Target, sirohydrochlorin cobaltochelatase from Oceanospirillales: MSYALILLAHGSSDPNWRAPFEHFAQALTERLSTPLRLAYMELSEPSLESTVAELAAAGIERAEVLPLFFAAGRHLRRDVPGQIDALTAAHPGLELTLLSPVGEHPAFVEALAAVVAEQAGESARS

Starting design, a 75-residue minibinder: SVEMERRAFARAEELRRQLAEAVRQGDSEGARRVLLQMHSLARKHADEPFGDELSTFLLVALLEGAREAERRAQQ

This is the structural model for those sequences.
Amino acid sequence: MSYALILLAHGSSDPNWRAPFEHFAQALTERLSTPLRLAYMELSEPSLESTVAELAAAGIERAEVLPLFFAAGRHLRRDVPGQIDALTAAHPGLELTLLSPVGEHPAFVEALAAVVAEQAGESARS
Amino acid sequence: SVEMERRAFARAEELRRQLAEAVRQGDSEGARRVLLQMHSLARKHADEPFGDELSTFLLVALLEGAREAERRAQQ
């Protein structure tokens, strides 16, 4: 079964705001064999809609949407689920699932803290 | 309100600075405490019109802190 991961960021008209998300997406692409896309809720391209259309055209059968947020706010609780439902209906060959925001996964927080702790110990030896 | 938003982003900026400081000092307990405070701040304001922007700002700060920690380890 073909699969892709969609990273969903808020978006901004400021290109400097997008750079950290682009760097993160690139780092994941280099480490994962999974097809990966970065998309934006609004104000930036590519949109979630255009990204889903591209994946559907490529024959992807399942995609998961991972919001790059610390917590689910109004858009993630109300607007994005509606968009997911509409896109699923528009692309019946592609099953979409909305995941919890990355910051709500305890493993994510602990992994970053562990990285800081280990590297700080190494830096202190030099 | 405009004042609530200003205070929230001022707090977020302070947390960003505290994370950077914890990384520079190799203070893993301090870094973990700051990360928990970032999450708490994002949840506190999740329902505000600026909530998603605040949550995104905090995540960017976290990603930048992790990259800085990696750079320091390579030296």
């Amino acid at each position: 079964m073909s699969y892709a991961l969609i990273l969903l960021a808020h978006g901004s008209s400021d290109p400097n705001w997008r750079a950290p998300f682009e760097h993160f997406a690139q780092a994941l692409t280099e480490r994962l064999s999974t097809p990966l896309r970065l998309a934006y809720m609004e104000l930036s391209e590519p949109s979630l809609e255009s990204t889903v259309a591209e994946l559907a055209a490529a024959g992807i059968e399942r995609a998961e949407v991972l919001p790059l947020f610390f917590a689910a706010g109004r858009h993630l609780r109300r607007d994005v689920p509606g968009q997911i439902d509409a896109l699923t209906a528009a692309h019946p060959g592609l099953e979409l699932t909305l995941l919890s925001p990355v910051g709500e996964h305890p493993a994510f927080v602990e992994a970053l803290a562990a990285v800081v702790a280990e590297q700080a110990g190494e830096s202190a030896r030099s | 309100s405009v004042e609530m938003e200003r205070r929230a982003f001022a707090r977020a900026e302070e947390l960003r600075r505290q994370l950077a400081e914890a990384v520079r000092q190799g203070d893993s307990e301090g870094a973990r405490r700051v990360l928990l405070q970032m999450h708490s701040l994002a949840r506190k304001h999740a329902d505000e019109p600026f909530g998603d922007e605040l949550s995104t700002f905090l995540l960017v700060a976290l990603l930048e802190g992790a990259r800085e920690a990696e750079r320091r380890a390579q030296q």

The binder meets the target mainly with its second and third helices. Helix 3 lies across an aromatic-rich surface formed by target H10, W17, F21 and F24 and the loop carrying F69 and F70. Helix 2 covers target F70 and a helical stretch from V109 to A117, while the loop between these binder helices reaches target R74 and R77. All structures and outcomes here are computed predictions, with no experimental check.

Each mutant is built on and compared with the baseline, meaning the best design up to that point.

## Mutant 1: L35V

L35V is about level with the starting design by the score, so L35 stays. This helix 2 leucine rests against target V109, whereas valine meets A113 and V116. Elsewhere, binder H39 picks up target V109 and binder M38 loses target F70, among other shifts. The gains and losses may simply offset each other.

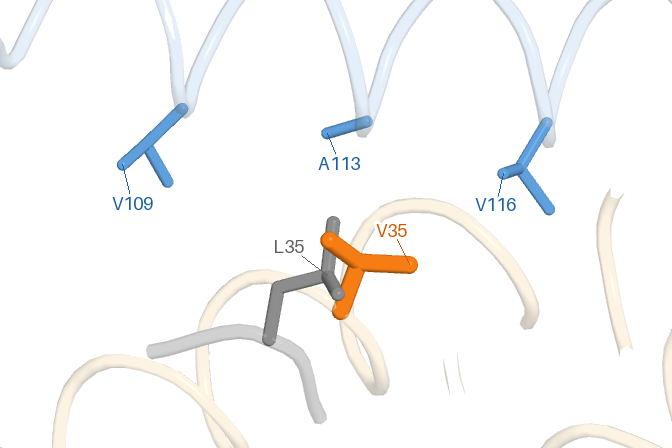
L35V beside target V109, A113 and V116, with the old side chain in gray, the new one in orange and target residues in blue. These views use one predicted model apiece and draw its polar contacts as dashes; the text counts only contacts that most of the models share.

## Mutant 2: H39R

H39R is superior by the score and becomes the baseline. Both side chains lean on target F70 from helix 2. Binder R32 gains contact with target E110 and binder L63 with P20, while binder L59 loses F69. Arginine's long, flexible chain may suit a position that has to cover an aromatic ring while keeping a polar tip clear of it, though the contacts do not establish that.

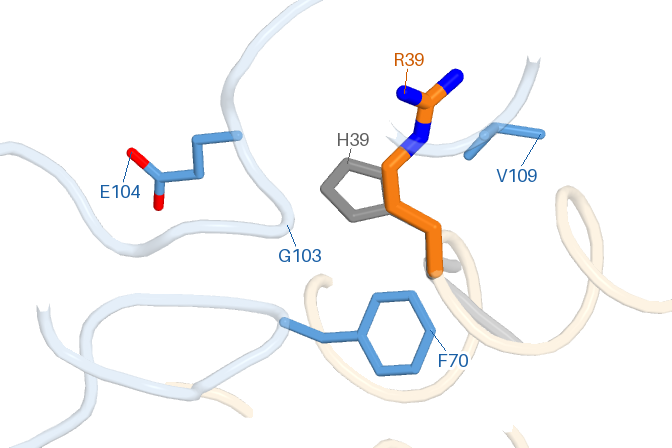
H39R with target F70, G103, E104 and V109.

## Mutant 3: S28A

S28A makes little difference to the score and is not kept. Serine and alanine both sit against target V116 and A117 from helix 2. These neighbors have nonpolar side chains, so the serine hydroxyl probably contributes little.

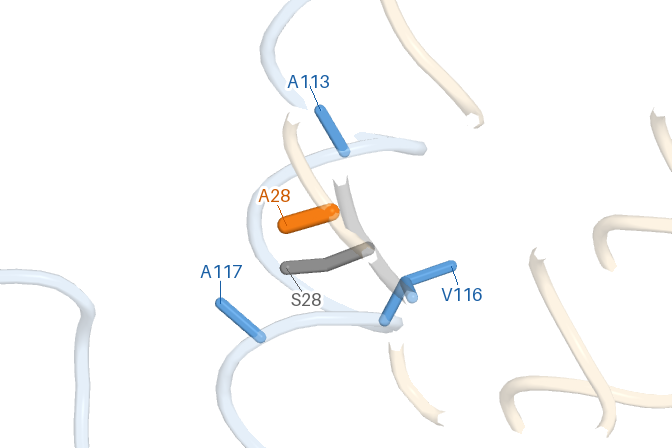
S28A next to target A113, V116 and A117.

## Mutant 4: A66L

By the score, A66L is superior, and it joins H39R in the baseline. The helix 3 alanine only grazes target L112 and V115, but leucine reaches far enough to pack against both. Filling this hydrophobic gap seems to outweigh the contacts lost on helix 2, between binder A31 and target V116 and between binder R32 and target E110.

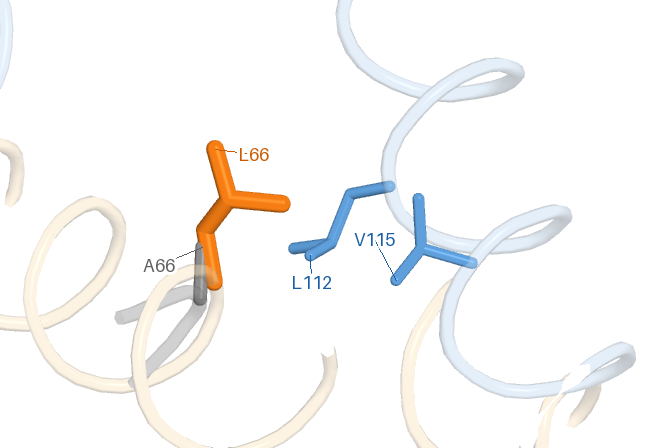
A66L with target L112 and V115.

## Mutant 5: E70Y

E70Y is inferior by the score and is dropped. The glutamate, near the end of helix 3, skims target R31 and V115, and tyrosine manages only a light touch on V115. New packing elsewhere, including binder A69 on target V115, does not compensate. One plausible cost is giving up a negative charge near target R31 for a ring that finds little to rest on.

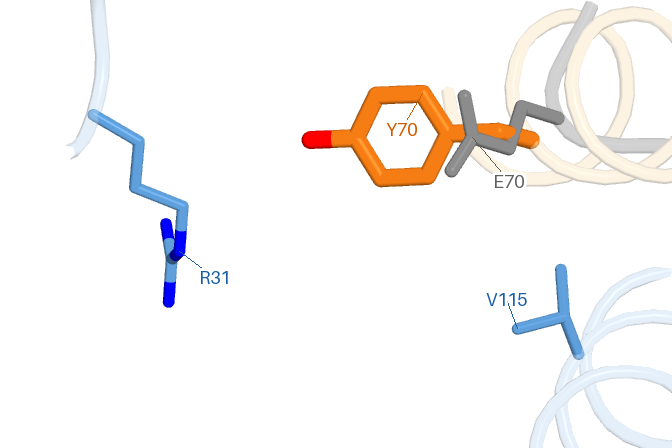
E70Y near target R31 and V115.

## Mutant 6: L58V

L58V is far inferior by the score, so the leucine stays. In the baseline, this helix 3 residue presses against target F70. The mutant cannot be placed reliably on the target, leaving no new contacts to compare. Valine is shorter and, being beta-branched, less comfortable in a helix, so either lost reach or poorer helix geometry could be responsible.

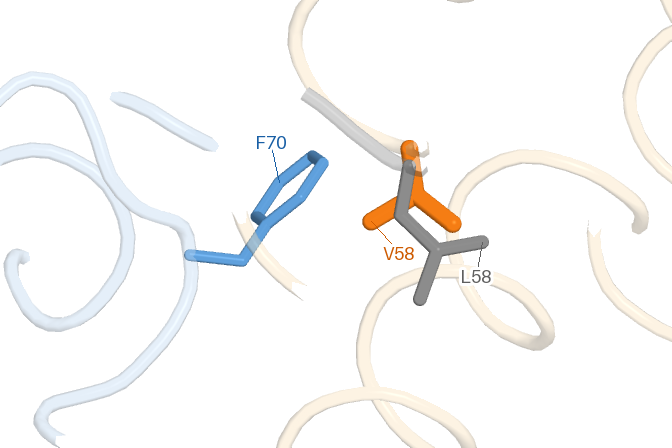
L58V beside target F70.

## Mutant 7: D52L

The score rates D52L inferior, and the baseline holds. Early in helix 3, the aspartate contacts target H10, F69 and H75. Leucine keeps F69 and H75 but loses H10. In the starting design, binder D52 also hydrogen-bonds to the target backbone at G73 and H75, which suggests that this loop prefers a polar partner to a hydrocarbon of similar size.

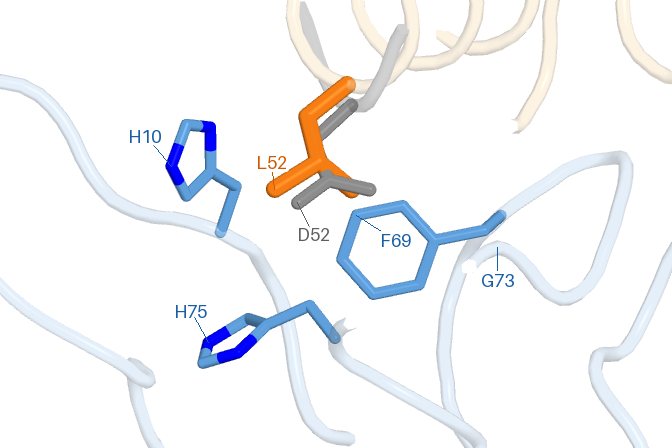
D52L among target H10, F69, G73 and H75.

## Mutant 8: V23Q+D27V+S55I

V23Q+D27V+S55I comes out far inferior by the score and is discarded. In the baseline, binder V23 on helix 1 makes a backbone hydrogen bond to target Q119, and binder D27, in a loop, brushes target V116. Binder S55 on helix 3 hydrogen-bonds to the target backbone at F70 and A71.

The mutant yields no trustworthy bound structure. S55I is a reasonable suspect, since it replaces a hydroxyl with a branched hydrocarbon right against the target backbone, but its effect cannot be separated from those of the other two mutations.

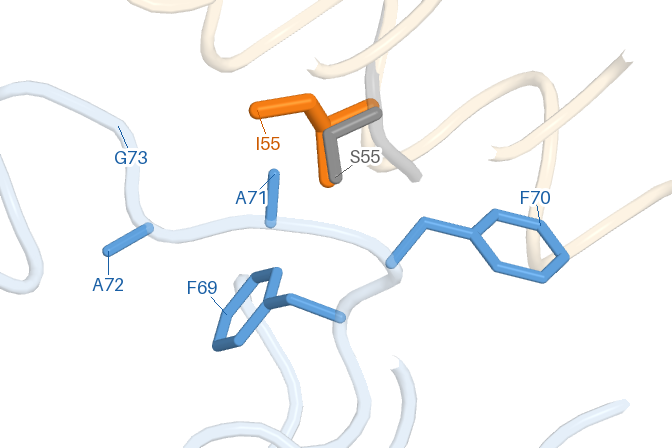
S55I with target F69, F70, A71, A72 and G73.

## Mutant 9: S28A+T56S+L62A

S28A+T56S+L62A is far superior by the score, and all three mutations enter the baseline. Binder residue 28 still meets target V116 and A117, and residue 62 still meets target F70 and F108 despite shrinking. At binder position 56, serine keeps target H10 and W17 and exchanges F21 for F69. Binder R32, L59 and A69 also gain contacts with target E110, F69 and V116, respectively.

Less bulk on helix 3 may let it seat better against the aromatic surface. S28A alone is neutral on an earlier baseline, which points toward the other two mutations, but neither can be credited individually.

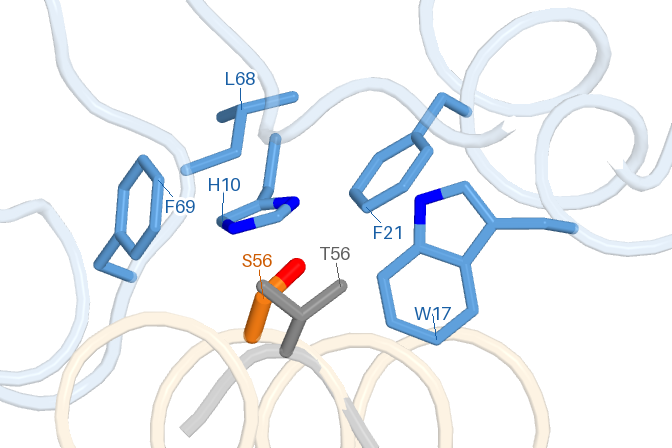
T56S among target H10, W17, F21, L68 and F69.

## Mutant 10: V60I

V60I leaves the score essentially unchanged and is not adopted. Either residue on helix 3 touches target W17, P20 and F21, so the extra carbon finds no new partner.

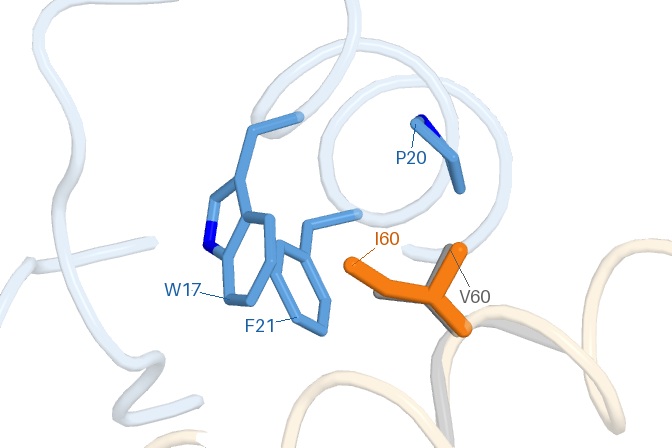
V60I beside target W17, P20 and F21.

## Mutant 11: L35V+S56Y+L63V

By the score, L35V+S56Y+L63V is far inferior, and none of it is kept. Binder V35 retains target V109 and L112 and adds F70 and F108. Binder Y56 retains target H10, W17 and F69, adds A9 and F21, and hydrogen-bonds to the W17 backbone. Binder V63 keeps target F21 but trades F24 for P20.

Touching more residues evidently need not mean a better fit. The tyrosine may crowd the site, and losing target F24 may hurt too, but this combination cannot apportion the blame.

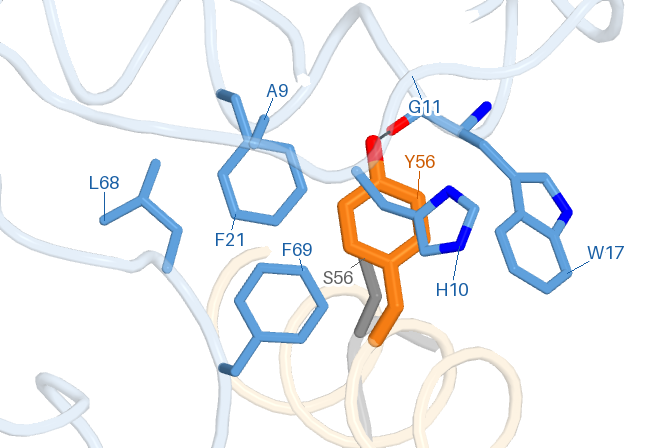
S56Y with target A9, H10, W17, F21 and F69 among its neighbors.

## Mutant 12: S56W

S56W is far inferior by the score, and S56 remains. Tryptophan keeps the serine's contacts with target H10, W17 and F69 and extends to S12 and F21. Here the loss belongs to position 56 alone. The likely reason is that a large ring fits poorly in a space already bordered by target rings, which would also agree with the tyrosine-containing mutant.

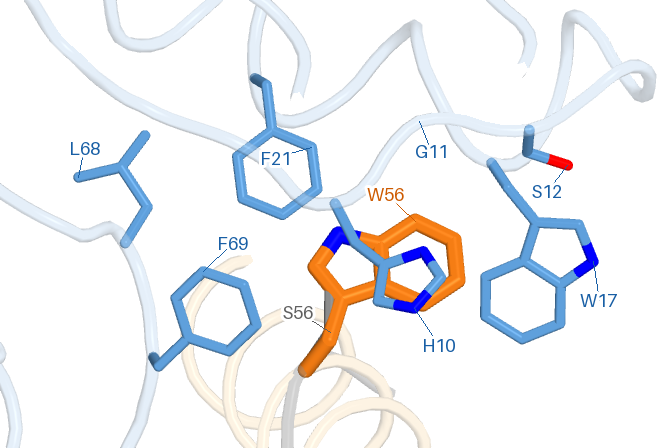
S56W with nearby target residues including H10, S12, W17, F21 and F69.

## Mutant 13: D47A

D47A roughly ties with the baseline by the score, so D47 is retained. Alanine removes this binder loop residue's salt bridge to target R77, while the backbone hydrogen bond to target R74 survives. The ion pair appears to add little, as is common when water competes for both charges.

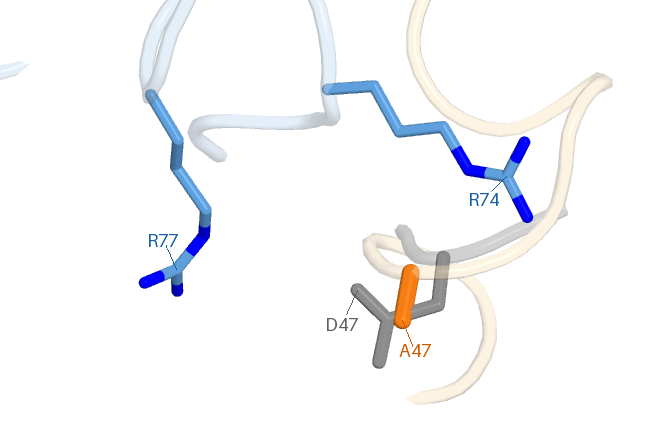
D47A near target R74 and R77.

## Mutant 14: L63V

On its own, L63V is inferior by the score and is rejected. The helix 3 leucine spans target F21 and F24, whereas valine reaches only F24. In mutant 11, valine holds F21 and loses F24 instead, so it seems too short to cover both rings at once.

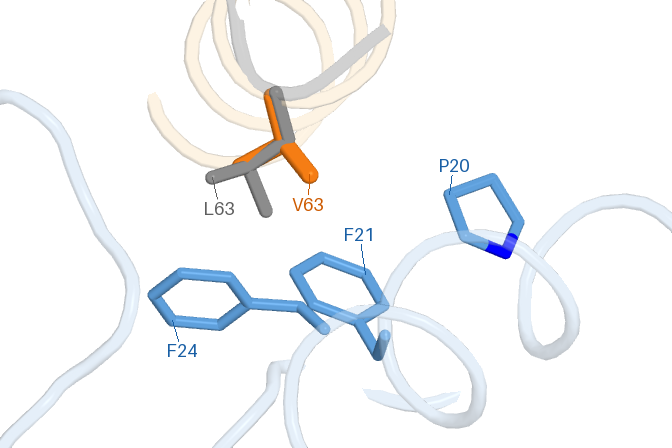
L63V with target P20, F21 and F24.

## Mutant 15: V60G

V60G is superior by the score and is carried into the baseline. Valine lies against target W17, P20 and F21, while glycine makes only glancing contact with P20 and F21. The gains appear earlier along helix 3, where binder S56 now hydrogen-bonds to the target backbone at H10 and L68, and binder D52 gains contact with target F69.

Glycine usually costs helix stability. Here, removing the side chain may let the helix settle close enough to form those hydrogen bonds, an opportunity that swapping valine for isoleucine would not create.

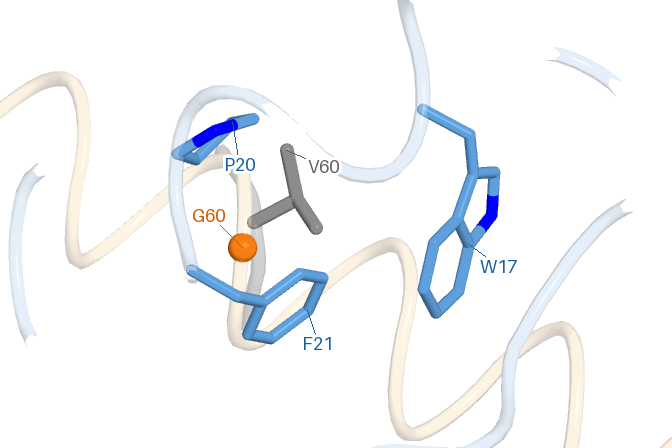
V60G beside target W17, P20 and F21.

## Mutant 16: R72N

R72N is on a par with the baseline by the score, and R72 stays. Near the end of helix 3, the arginine rests against target Q119. Asparagine keeps that contact and adds a hydrogen bond to it. At the rim of the interface, such a bond probably does little more than replace one with water.

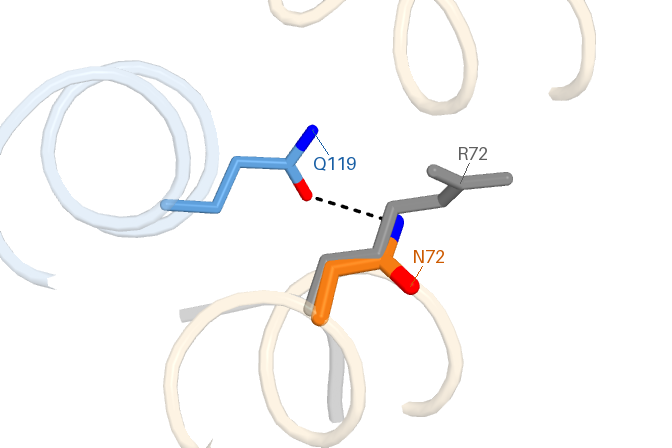
R72N next to target Q119.

## The resulting design

The best design overall is mutant 15, which carries S28A+H39R+T56S+V60G+L62A+A66L. It is far superior to the start by the score, and its interface is predicted with confidence.

Final sequence: SVEMERRAFARAEELRRQLAEAVRQGDAEGARRVLLQMRSLARKHADEPFGDELSSFLLGAALEGLREAERRAQQ

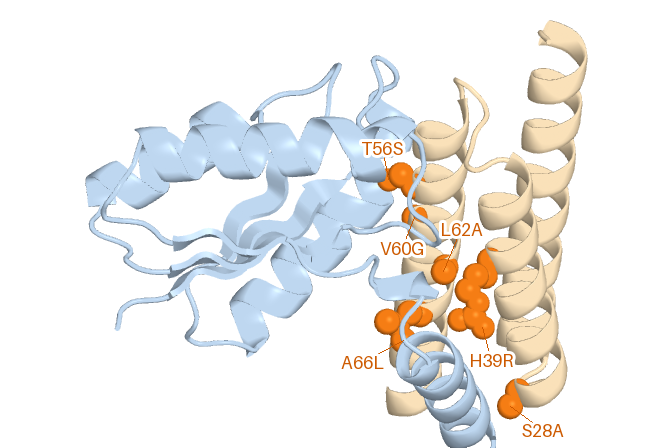
The whole final complex, with the target in pale blue, the binder in pale orange and side chains that differ from the start as orange spheres.

## What this target wants from a binder

The predictions favor a helix 3 that carries most of the interface and stays small where it passes the target's aromatic residues. In the best design, that means binder S56, G60 and A62, although the serine and alanine are supported only as part of a combination. Polar groups belong where the target exposes loop backbone: binder D52 bonds to target G73 through H75, S55 to F70 and A71, and S56 to H10 and L68.

Around those positions, the predictions favor the reach of leucine. Binder L58 covers target F70, L63 bridges F21 and F24, and L66 fills the space at L112 and V115. Binder L59 also sits centrally, but is untested. On helix 2, arginine is preferred to histidine at position 39, where in the final model it lies on target F70 and bonds to the G103 backbone. Binder positions 28, 35, 47 and 72 tolerate the single substitutions tried.

The changes the predictions argue against in the binder are a large aromatic at 56, valine at 58 or 63, leucine at 52 and tyrosine at 70. Isoleucine at 55 is suspect as well, though it is never tested alone.